Mutating a minibinder against a fungal TNT domain-containing protein

The target is a TNT domain-containing protein from Sordariomycetidae, possibly just one domain of it.

Target sequence: MKLPAAFTILTHLLASRDVATHDSDPLDTTPTHPKPPASRFQQFKPNEEKCGIYPTEYCAGTEQNASLYHQYVCGDKRLGPTRLPQTLPLDSVFDIYDRFGGLCPGPFLTTFWNTTEKWWIYPSDLGYTLNDEGVPIKGNITLRAGTLIDRFGGEGGNFSAPAGAPYMQRSLPPSNLDFPEGEYPYFPYNYHLYRVMKPFVVIAGPIAPWFGQPGQGVQYELYQNLSLLVALSYLKRVNPTVLIPV

The site combines a strand near the target's N-terminus, a helix near its C-terminus, and neighboring strands and loops. The binder is a 91-residue miniprotein of strands and helices.

Starting binder sequence: SEREIELTFKFPDESSNRLKMTVSAGDENAELLEFMMRMVFDLLEKMGAKAKFSMHKKDDSITYEIDIEGNPDDLEKFVELLVDSMKKKRR

Co-folded model of the target and the binder:
């Protein structure tokens, strides 16, 4: 590939902001609703009765690709693998994970998938939690040598987390749990674990709720992608089995 | 305080065996720039390229200038790797 004779790249950097939490203003503690009708809620099994148990009912509004049916929920890569990890170390990451946040698969896609862009609808401000003034809570930190970080997603990405954080705390779509061509089986669920070998600067901050997930984990926004940091020995790929307690 | 990091790449000759790189930002980002220059040095050293670094401060900004000599294919790959690493992908 031939590069232009000259070009300029602008990379946006914001000055670090104070990472602050504060209590909400006092709210009226008097309940306004004593309780909903108990018989109505007690009679529902929400996912089965609302989504149906037959494939055509459950998968309404999804791609339903027959060639992918055994690999992805409803044959739809956006919905993630039919099976989540069931052995250490990753099974604990998904312990109480609700893939669609209580939605049926079709409504989940209607809520979070942009059909025009063929891409997920992500929260504003790169998914950082906002303070009361609408400003992202984040700041620069230095990751020390020996720190473990991980990612569900390709190594061309710029986001990671403290190793082993529950998936629900990452506010990621289920499509990040993929099997990359050419790298499977070495990176099942597109999971990558790294050890920091030389200190480097990242942006860190709390993750907002999204994709029906509570968030509240920490994300690291890397100034360079994971592939480059590995190539320069700032990160070393590590076998996930090191996360298993002895 | 919301200054961007600006990176400029120039190939002064058609031979493409020289590359001039400029990186500038506000001085509040001095420590981040030092890390980035260390990373650039490590990448160029790994690729076997020769580089001369210079830095100057003017007002409240810092500019690094890097004059790089090397194999044209390696310099092209250096630019592609660095630029691609800084593109934001989906989360």
């Amino acid at each position: 590939m031939k590069l232009p004779a000259a070009f300029t790249i602008l990379t946006h950097l914001l000055a670090s902001r104070d990472v602050a939490t504060h209590d909400s203003d006092p709210l009226d503690t008097t309940p306004t609703h004593p309780k909903p009708p108990a018989s109505r809620f007690q009679q529902f099994k929400p996912n089965e009765e609302k989504c149906g148990i037959y494939p055509t009912e459950y998968c309404a509004g999804t791609e339903q690709n027959a060639s992918l049916y055994h690999q992805y929920v409803c044959g739809d890569k956006r919905l993630g693998p039919t099976r989540l990890p069931q052995t250490l170390p990753l099974d604990s990451v998904f312990d109480i994970y609700d893939r669609f946040g209580g939605l049926c698969p079709g409504p989940f896609l209607t809520t979070f998938w942009n059909t025009t862009e063929k891409w997920w609808i992500y929260p504003s401000d790169l998914g950082y939690t906002l303070n009361d003034e609408g400003v992202p809570i984040k700041g620069n930190i230095t990751l020390r040598a020996g720190t473990l970080i991980d990612r569900f997603g390709g190594e061309g990405g710029n986001f990671s987390a403290p190793a082993g954080a529950p998936y629900m705390q990452r506010s990621l779509p289920p499509s990040n749990l993929d099997f990359p061509e050419g790298e499977y089986p070495y990176f099942p669920y597109n999971y990558h674990l790294y050890r920091v070998m030389k200190p480097f600067v990242v942006i860190a901050g709390p993750i907002a709720p999204w994709f029906g997930q509570p968030g509240q984990g920490v994300q690291y926004e890397l100034y360079q992608n994971l592939s480059l940091l590995v190539a320069l020995s700032y990160l070393k790929r590590v076998n996930p089995t090191v996360l298993i307690p002895v | 305080s919301e200054r961007e990091i600006e990176l400029t790449f120039k190939f002064p000759d058609e031979s493409s065996n020289r590359l001039k790189m400029t990186v500038s930002a506000g001085d509040e980002n001095a420590e981040l720039l030092e890390f980035m220059m260390r990373m650039v040095f490590d990448l160029l050293e790994k690729m076997g390229a020769k580089a001369k670094f210079s830095m100057h401060k003017k007002d409240d900004s810092i500019t690094y200038e890097i004059d790089i000599e090397g194999n044209p294919d390696d310099l092209e790959k250096f630019v592609e790797l660095l630029v691609d690493s800084m593109k934001k992908k989906r989360r």

Every structure and outcome here is computed, with nothing measured in a laboratory. Each candidate is made from, and compared with, the best design so far, called the reference. All mutations are in the binder.

1. What does p.Arg91Asn do at the binder's C-terminus? It is disfavored by the calculation. Arg91 packs on target Phe159 and hydrogen-bonds to Gln219 and, through its backbone, Asn176. Asn91 trades these for packing on target Trp119 and a backbone bond to Arg151. In this pose, arginine's contacts seem to be worth more.

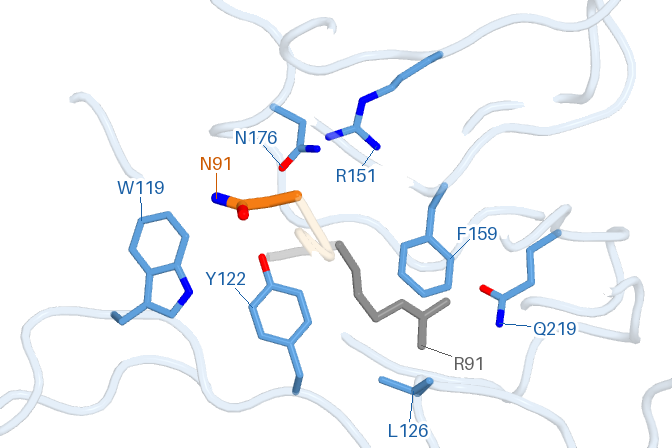
The p.Arg91Asn site near target Trp119, Arg151 and Phe159, with the old side chain gray, the new one orange and target residues blue. In every panel, a dashed line is a polar contact in that particular model; the discussion ignores those that don't recur across predictions.

2. How does p.Leu7Val/p.Arg91Asn fare? It underperforms in silico. Val7, in the binder's first strand, keeps leucine's backbone bond with target Ile9. Asn91 bonds through its backbone to target Arg151 and Asn176 but again lacks Phe159 and Gln219, so the terminal mutation is the likelier cause.

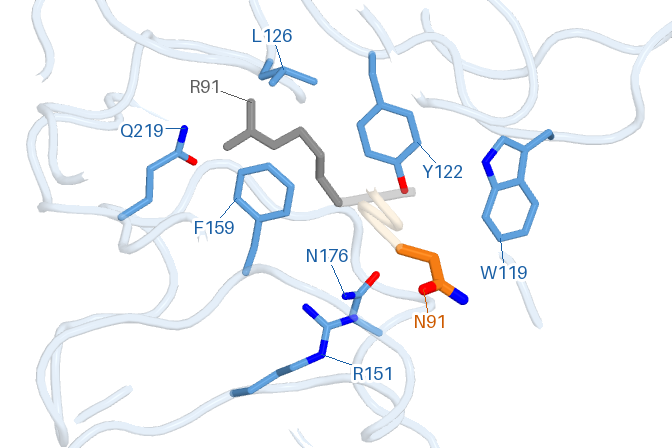
The p.Arg91Asn site with target Arg151, Phe159, Asn176 and Gln219.

3. What follows from p.Ser85Glu, in the binder's second helix? The candidate is far less likely to bind, by the model, and has no reliable placement. Ser85 nestles against target Gln224 and Leu228, with backbone bonds to Asn158 and Asn225. A longer, charged side chain probably cannot fit so close.

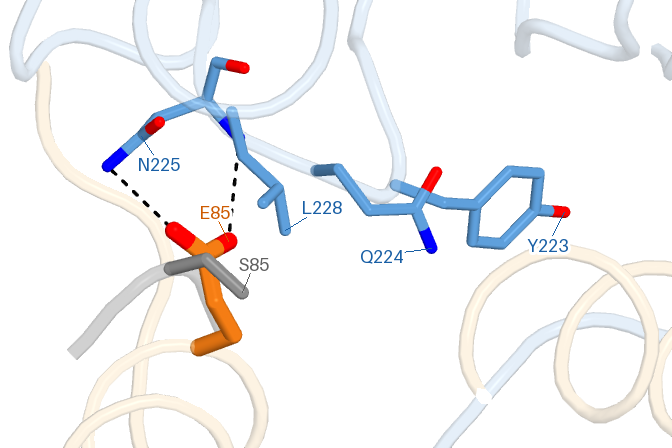
The p.Ser85Glu site with target Gln224, Asn225 and Leu228.

4. What is the effect of p.Phe9Tyr/p.Arg38Met? It is predicted to be very harmful, leaving the binding position uncertain. Binder Phe9 pairs with and packs on target Phe7, while Arg38, in the first helix, hydrogen-bonds to target Tyr234 and the Pro199 backbone. Tyrosine brings a hydroxyl to a nonpolar contact, and methionine cannot donate arginine's bonds. Either could be responsible.

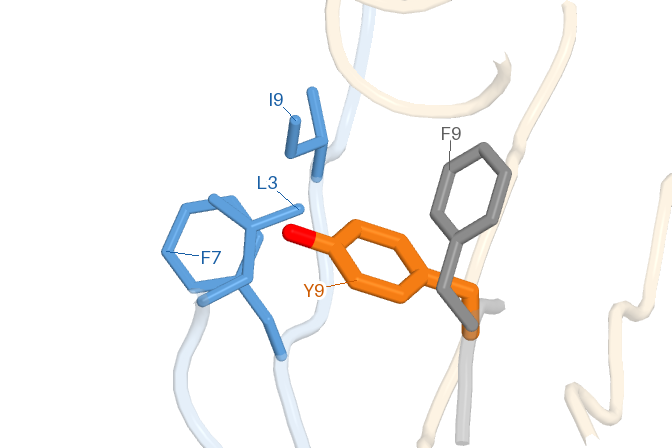
The p.Phe9Tyr site with target Leu3, Phe7 and Ile9.

5. And p.Phe9Gly/p.Met39Lys? The calculation strongly disfavors it and finds no convincing complex. Glycine removes the ring that lies on target Phe7 and tends to destabilize strands. Lysine puts a charge where first-helix Met39 touches target Gln224, Leu228 and Leu232. Both are plausible liabilities, and the pair cannot separate them.

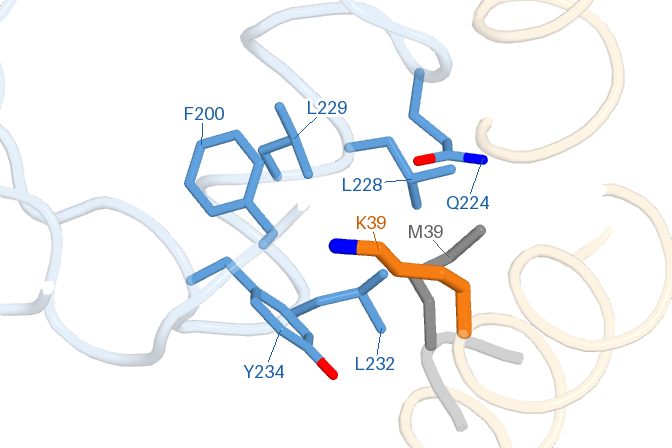
The p.Met39Lys site with target Gln224, Leu228 and Leu232.

6. How does p.Arg91Gln compare? It underperforms badly in silico, with no dependable pose. Glutamine lacks the charge and reach that arginine brings to the region of target Phe159 and Gln219. Yet the shorter asparagine costs less, a difference the contacts do not explain.

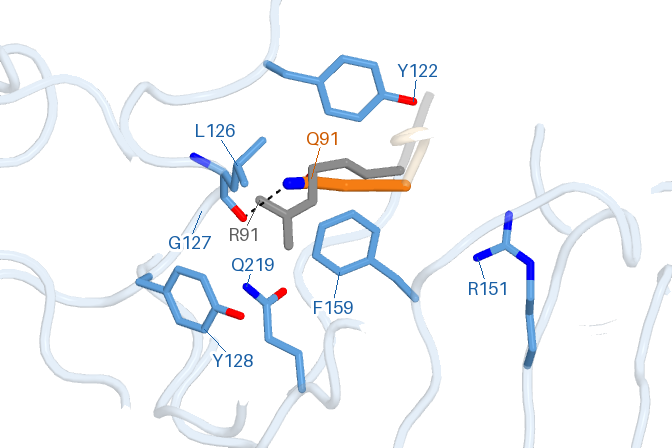
The p.Arg91Gln site with target Arg151, Phe159 and Gln219.

7. What happens with p.Phe9Leu? It is predicted to be harmful, and the binder's placement becomes doubtful. Leucine is still hydrophobic, so this single mutation suggests that phenylalanine's size or flat ring matters beside target Phe7.

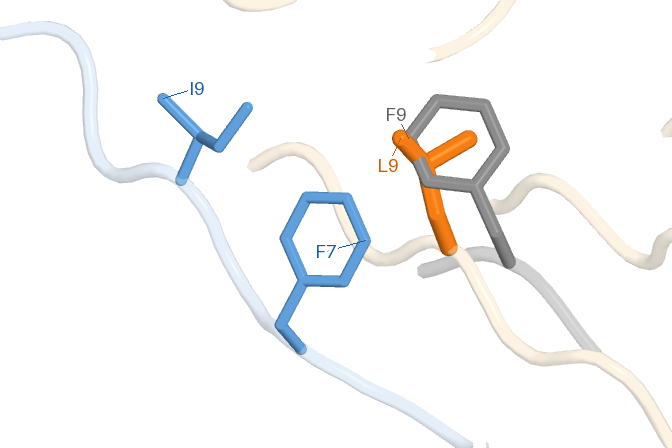
The p.Phe9Leu site with target Phe7 and Ile9.

8. Where does p.Ile5Thr/p.Glu6Gln leave the design? Less likely to bind, by the model. These first-strand positions keep their contacts: Thr5 with target Thr11 and Leu13, Gln6 with Thr8 and Leu10. Farther off, binder Ser85 loses its backbone bonds to target Asn158 and Asn225. That may be the cost, though neither mutation is isolated.

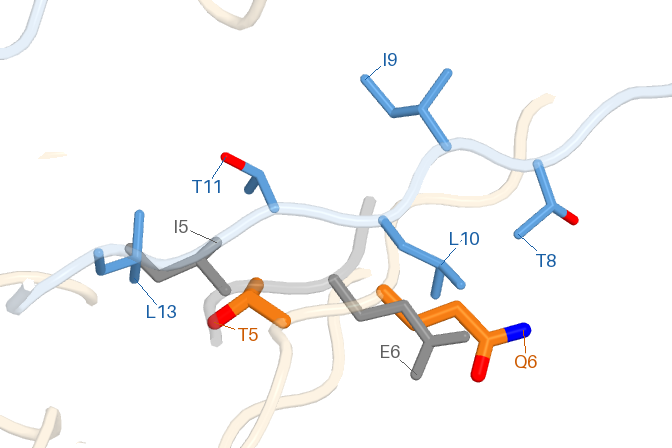
The p.Ile5Thr/p.Glu6Gln sites with target Thr8, Leu10, Thr11 and Leu13.

9. What comes of p.Leu7Val/p.Met39Ile? It is favored by the calculation and becomes the reference. Val7 preserves the backbone pairing with target Ile9. Ile39 keeps methionine's contacts with target Gln224 and Leu232 and exchanges Leu228 for Tyr234, which binder Phe35 no longer touches. A compact hydrophobe may suit this largely nonpolar patch, but the credit belongs to the pair.

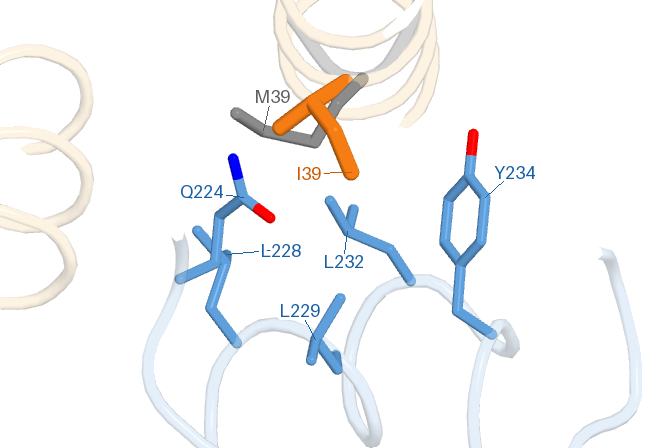
The p.Met39Ile site with target Gln224, Leu228, Leu232 and Tyr234.

10. How does p.Lys88Pro, in the binder's tail, perform? It outperforms in silico and is carried forward. Lys88, salt-bridged to target Glu221 in the starting design, only grazes Asn158 in the current reference. Pro88 has no lasting target contact, although binder Met86 now packs on target Ile9. Proline may help indirectly by stiffening the tail.

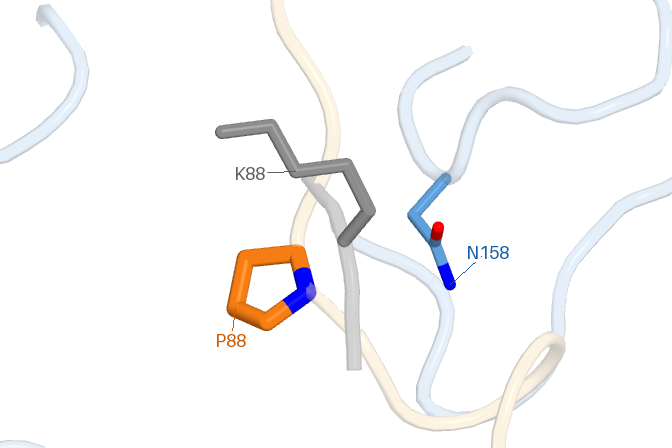
The p.Lys88Pro site with target Asn158.

11. What about p.Glu65Asp/p.Arg91Asn? The calculation disfavors it. Position 65, in the binder's fourth strand, makes no steady target contact either way. Arg91 by now packs on target Phe159 and Leu172 and hydrogen-bonds to Arg151, Arg170, Ser171, Asn176 and Gln219. Asn91 merely brushes its surroundings, and losing that network probably explains the decline.

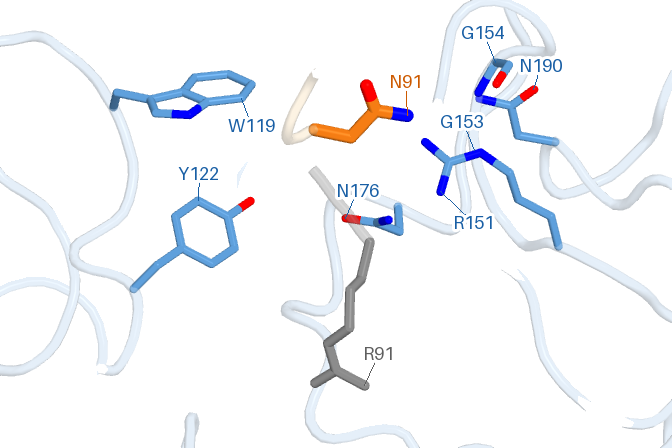
The p.Arg91Asn site, with the old binder laid onto the new pose, near target Trp119, Arg151 and Asn176.

12. What does p.Met36Gln/p.Arg91Asn yield? The pair is predicted to be harmful. In the first helix, Gln36 hydrogen-bonds to target Gln224, where methionine had no stable contact. Asn91 retains contact with target Arg151, Phe159 and Leu172 but loses the bonds to Arg170, Ser171, Asn176 and Gln219. The new bond apparently does not compensate.

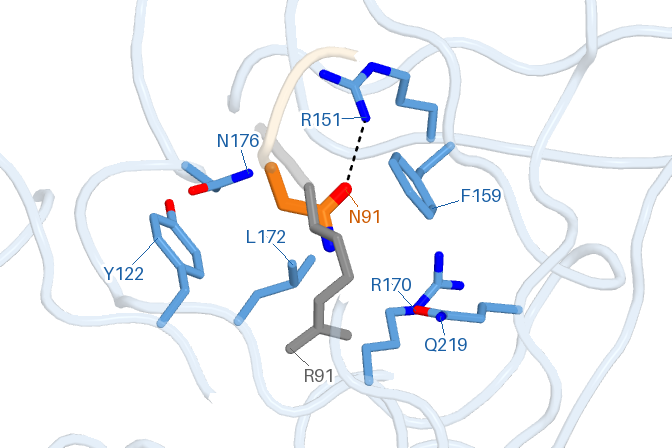
The p.Arg91Asn site with target Arg151, Phe159, Leu172 and Gln219.

13. How does p.Phe35Ser/p.Glu80Ser turn out? It is more likely to bind, by the model, and replaces the reference. Phe35, in the first helix, packs on target Phe200, Val201 and Gln224. Ser35 keeps only Val201 but adds a hydrogen bond to its backbone, while binder Glu31 gains a bond to target Thr142. Second-helix position 80 has no steady target contact before or after. A small polar residue at 35 may let the helix settle better, though its effect is not isolated.

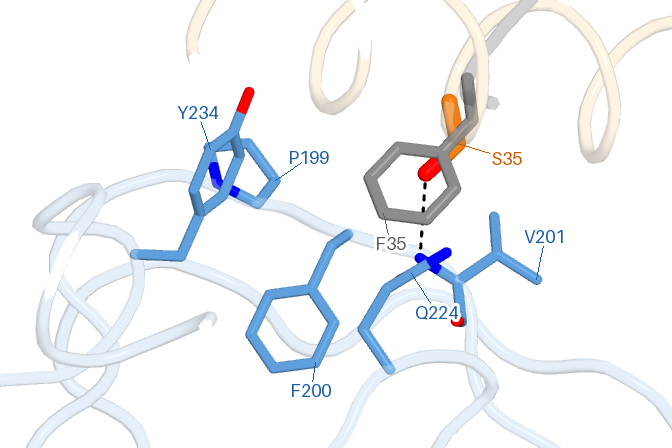
The p.Phe35Ser site with target Phe200, Val201 and Gln224.

14. What difference does p.Val83Ala make? It is predicted to be harmless but no help, so the reference stands. Val83, in the second helix, packs on target Phe7, whereas alanine only skims Phe7 and Ile9. That packing appears dispensable.

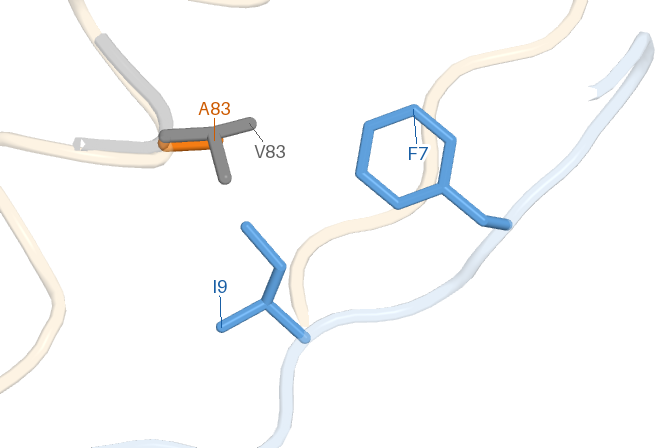
The p.Val83Ala site with target Phe7 and Ile9.

15. What is the result of p.Val83Ser/p.Arg91Asn? It outperforms in silico, and both mutations are kept. Ser83 gives up target Phe7. Asn91 leaves target Phe159, Arg170, Asn176 and Gln219 to pack on Trp119 and bond through its backbone to Arg151. The pose also shifts: binder Val7 now pairs with target Thr11 instead of Ile9, and binder Arg3 gains a salt bridge with target Glu221. Since every earlier candidate with Asn91 underperforms, the gain may depend on this rearrangement rather than on asparagine itself.

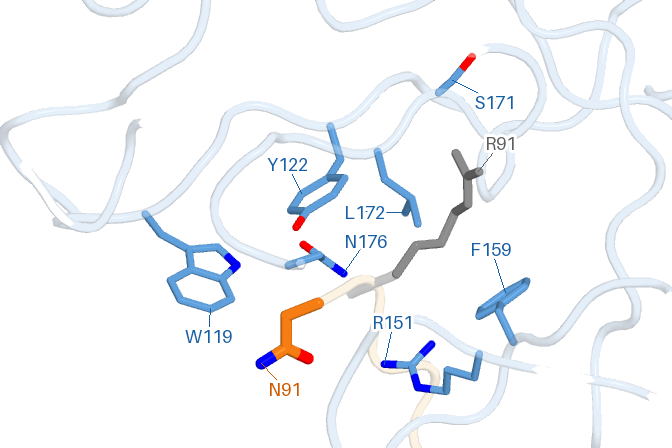
The p.Arg91Asn site with target Trp119, Arg151, Phe159 and Asn176.

16. What does p.Lys10Thr/p.Leu81Ile do? The calculation rates it about level with the reference, which stays. First-strand position 10 only grazes the target near Ala6 with either residue, and second-helix Ile81 packs on target Leu228 as leucine does. The earlier strand pairing returns, with binder Val7 opposite target Ile9, so the predictions do not clearly prefer one alignment.

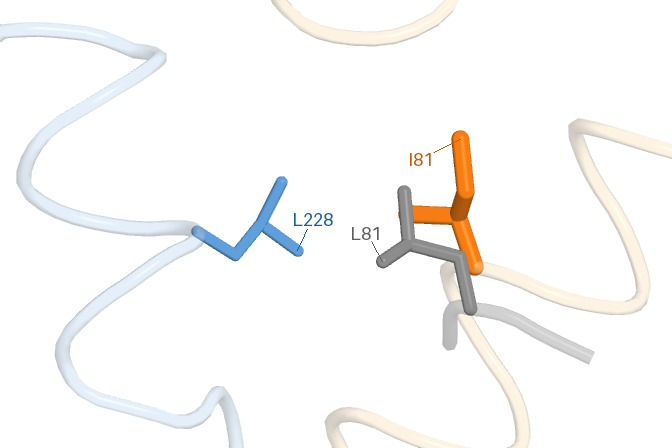
The p.Leu81Ile site with target Leu228.

The best design overall is candidate 15, carrying p.Leu7Val/p.Phe35Ser/p.Met39Ile/p.Glu80Ser/p.Val83Ser/p.Lys88Pro/p.Arg91Asn. It far outperforms the starting design in silico, and its interface is predicted with confidence.

Final binder sequence: SEREIEVTFKFPDESSNRLKMTVSAGDENAELLESMMRIVFDLLEKMGAKAKFSMHKKDDSITYEIDIEGNPDDLEKFVSLLSDSMKPKRN

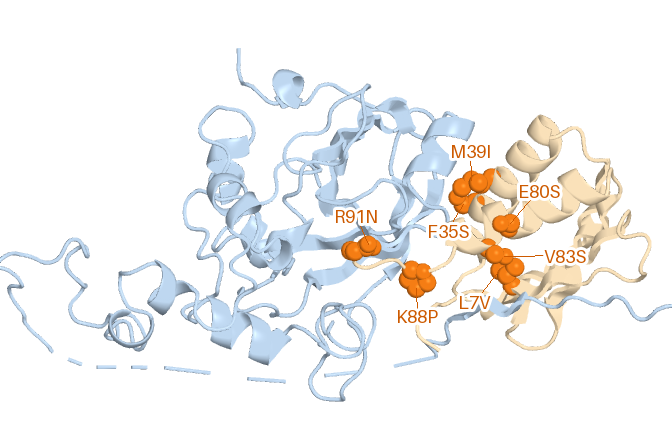
The final complex, with the target pale blue, the binder pale orange and side chains that differ from the start as orange spheres.

The predictions favor a binder strand that pairs with the target's N-terminal strand, with phenylalanine at binder position 9. They favor hydrophobic residues at binder 39, 43 and 81 against the patch around target Leu228, Leu232 and Tyr234. Binder Ser85 fits closely beside target Asn225, and the final pose adds polar anchors from binder Ser35 to target Val201, Asp42 to Lys198 and Arg3 to Glu221. In the tail, the predictions favor proline at 88 and arginine at 91, with asparagine succeeding there only alongside Ser83 in the shifted pose.

The mutations to avoid, by these predictions, are glutamate at 85, glutamine at 91 and leucine at 9. Tyrosine or glycine at 9, methionine at 38, lysine at 39, threonine at 5 and glutamine at 6 are also suspect, though each appears only in a disfavored pair.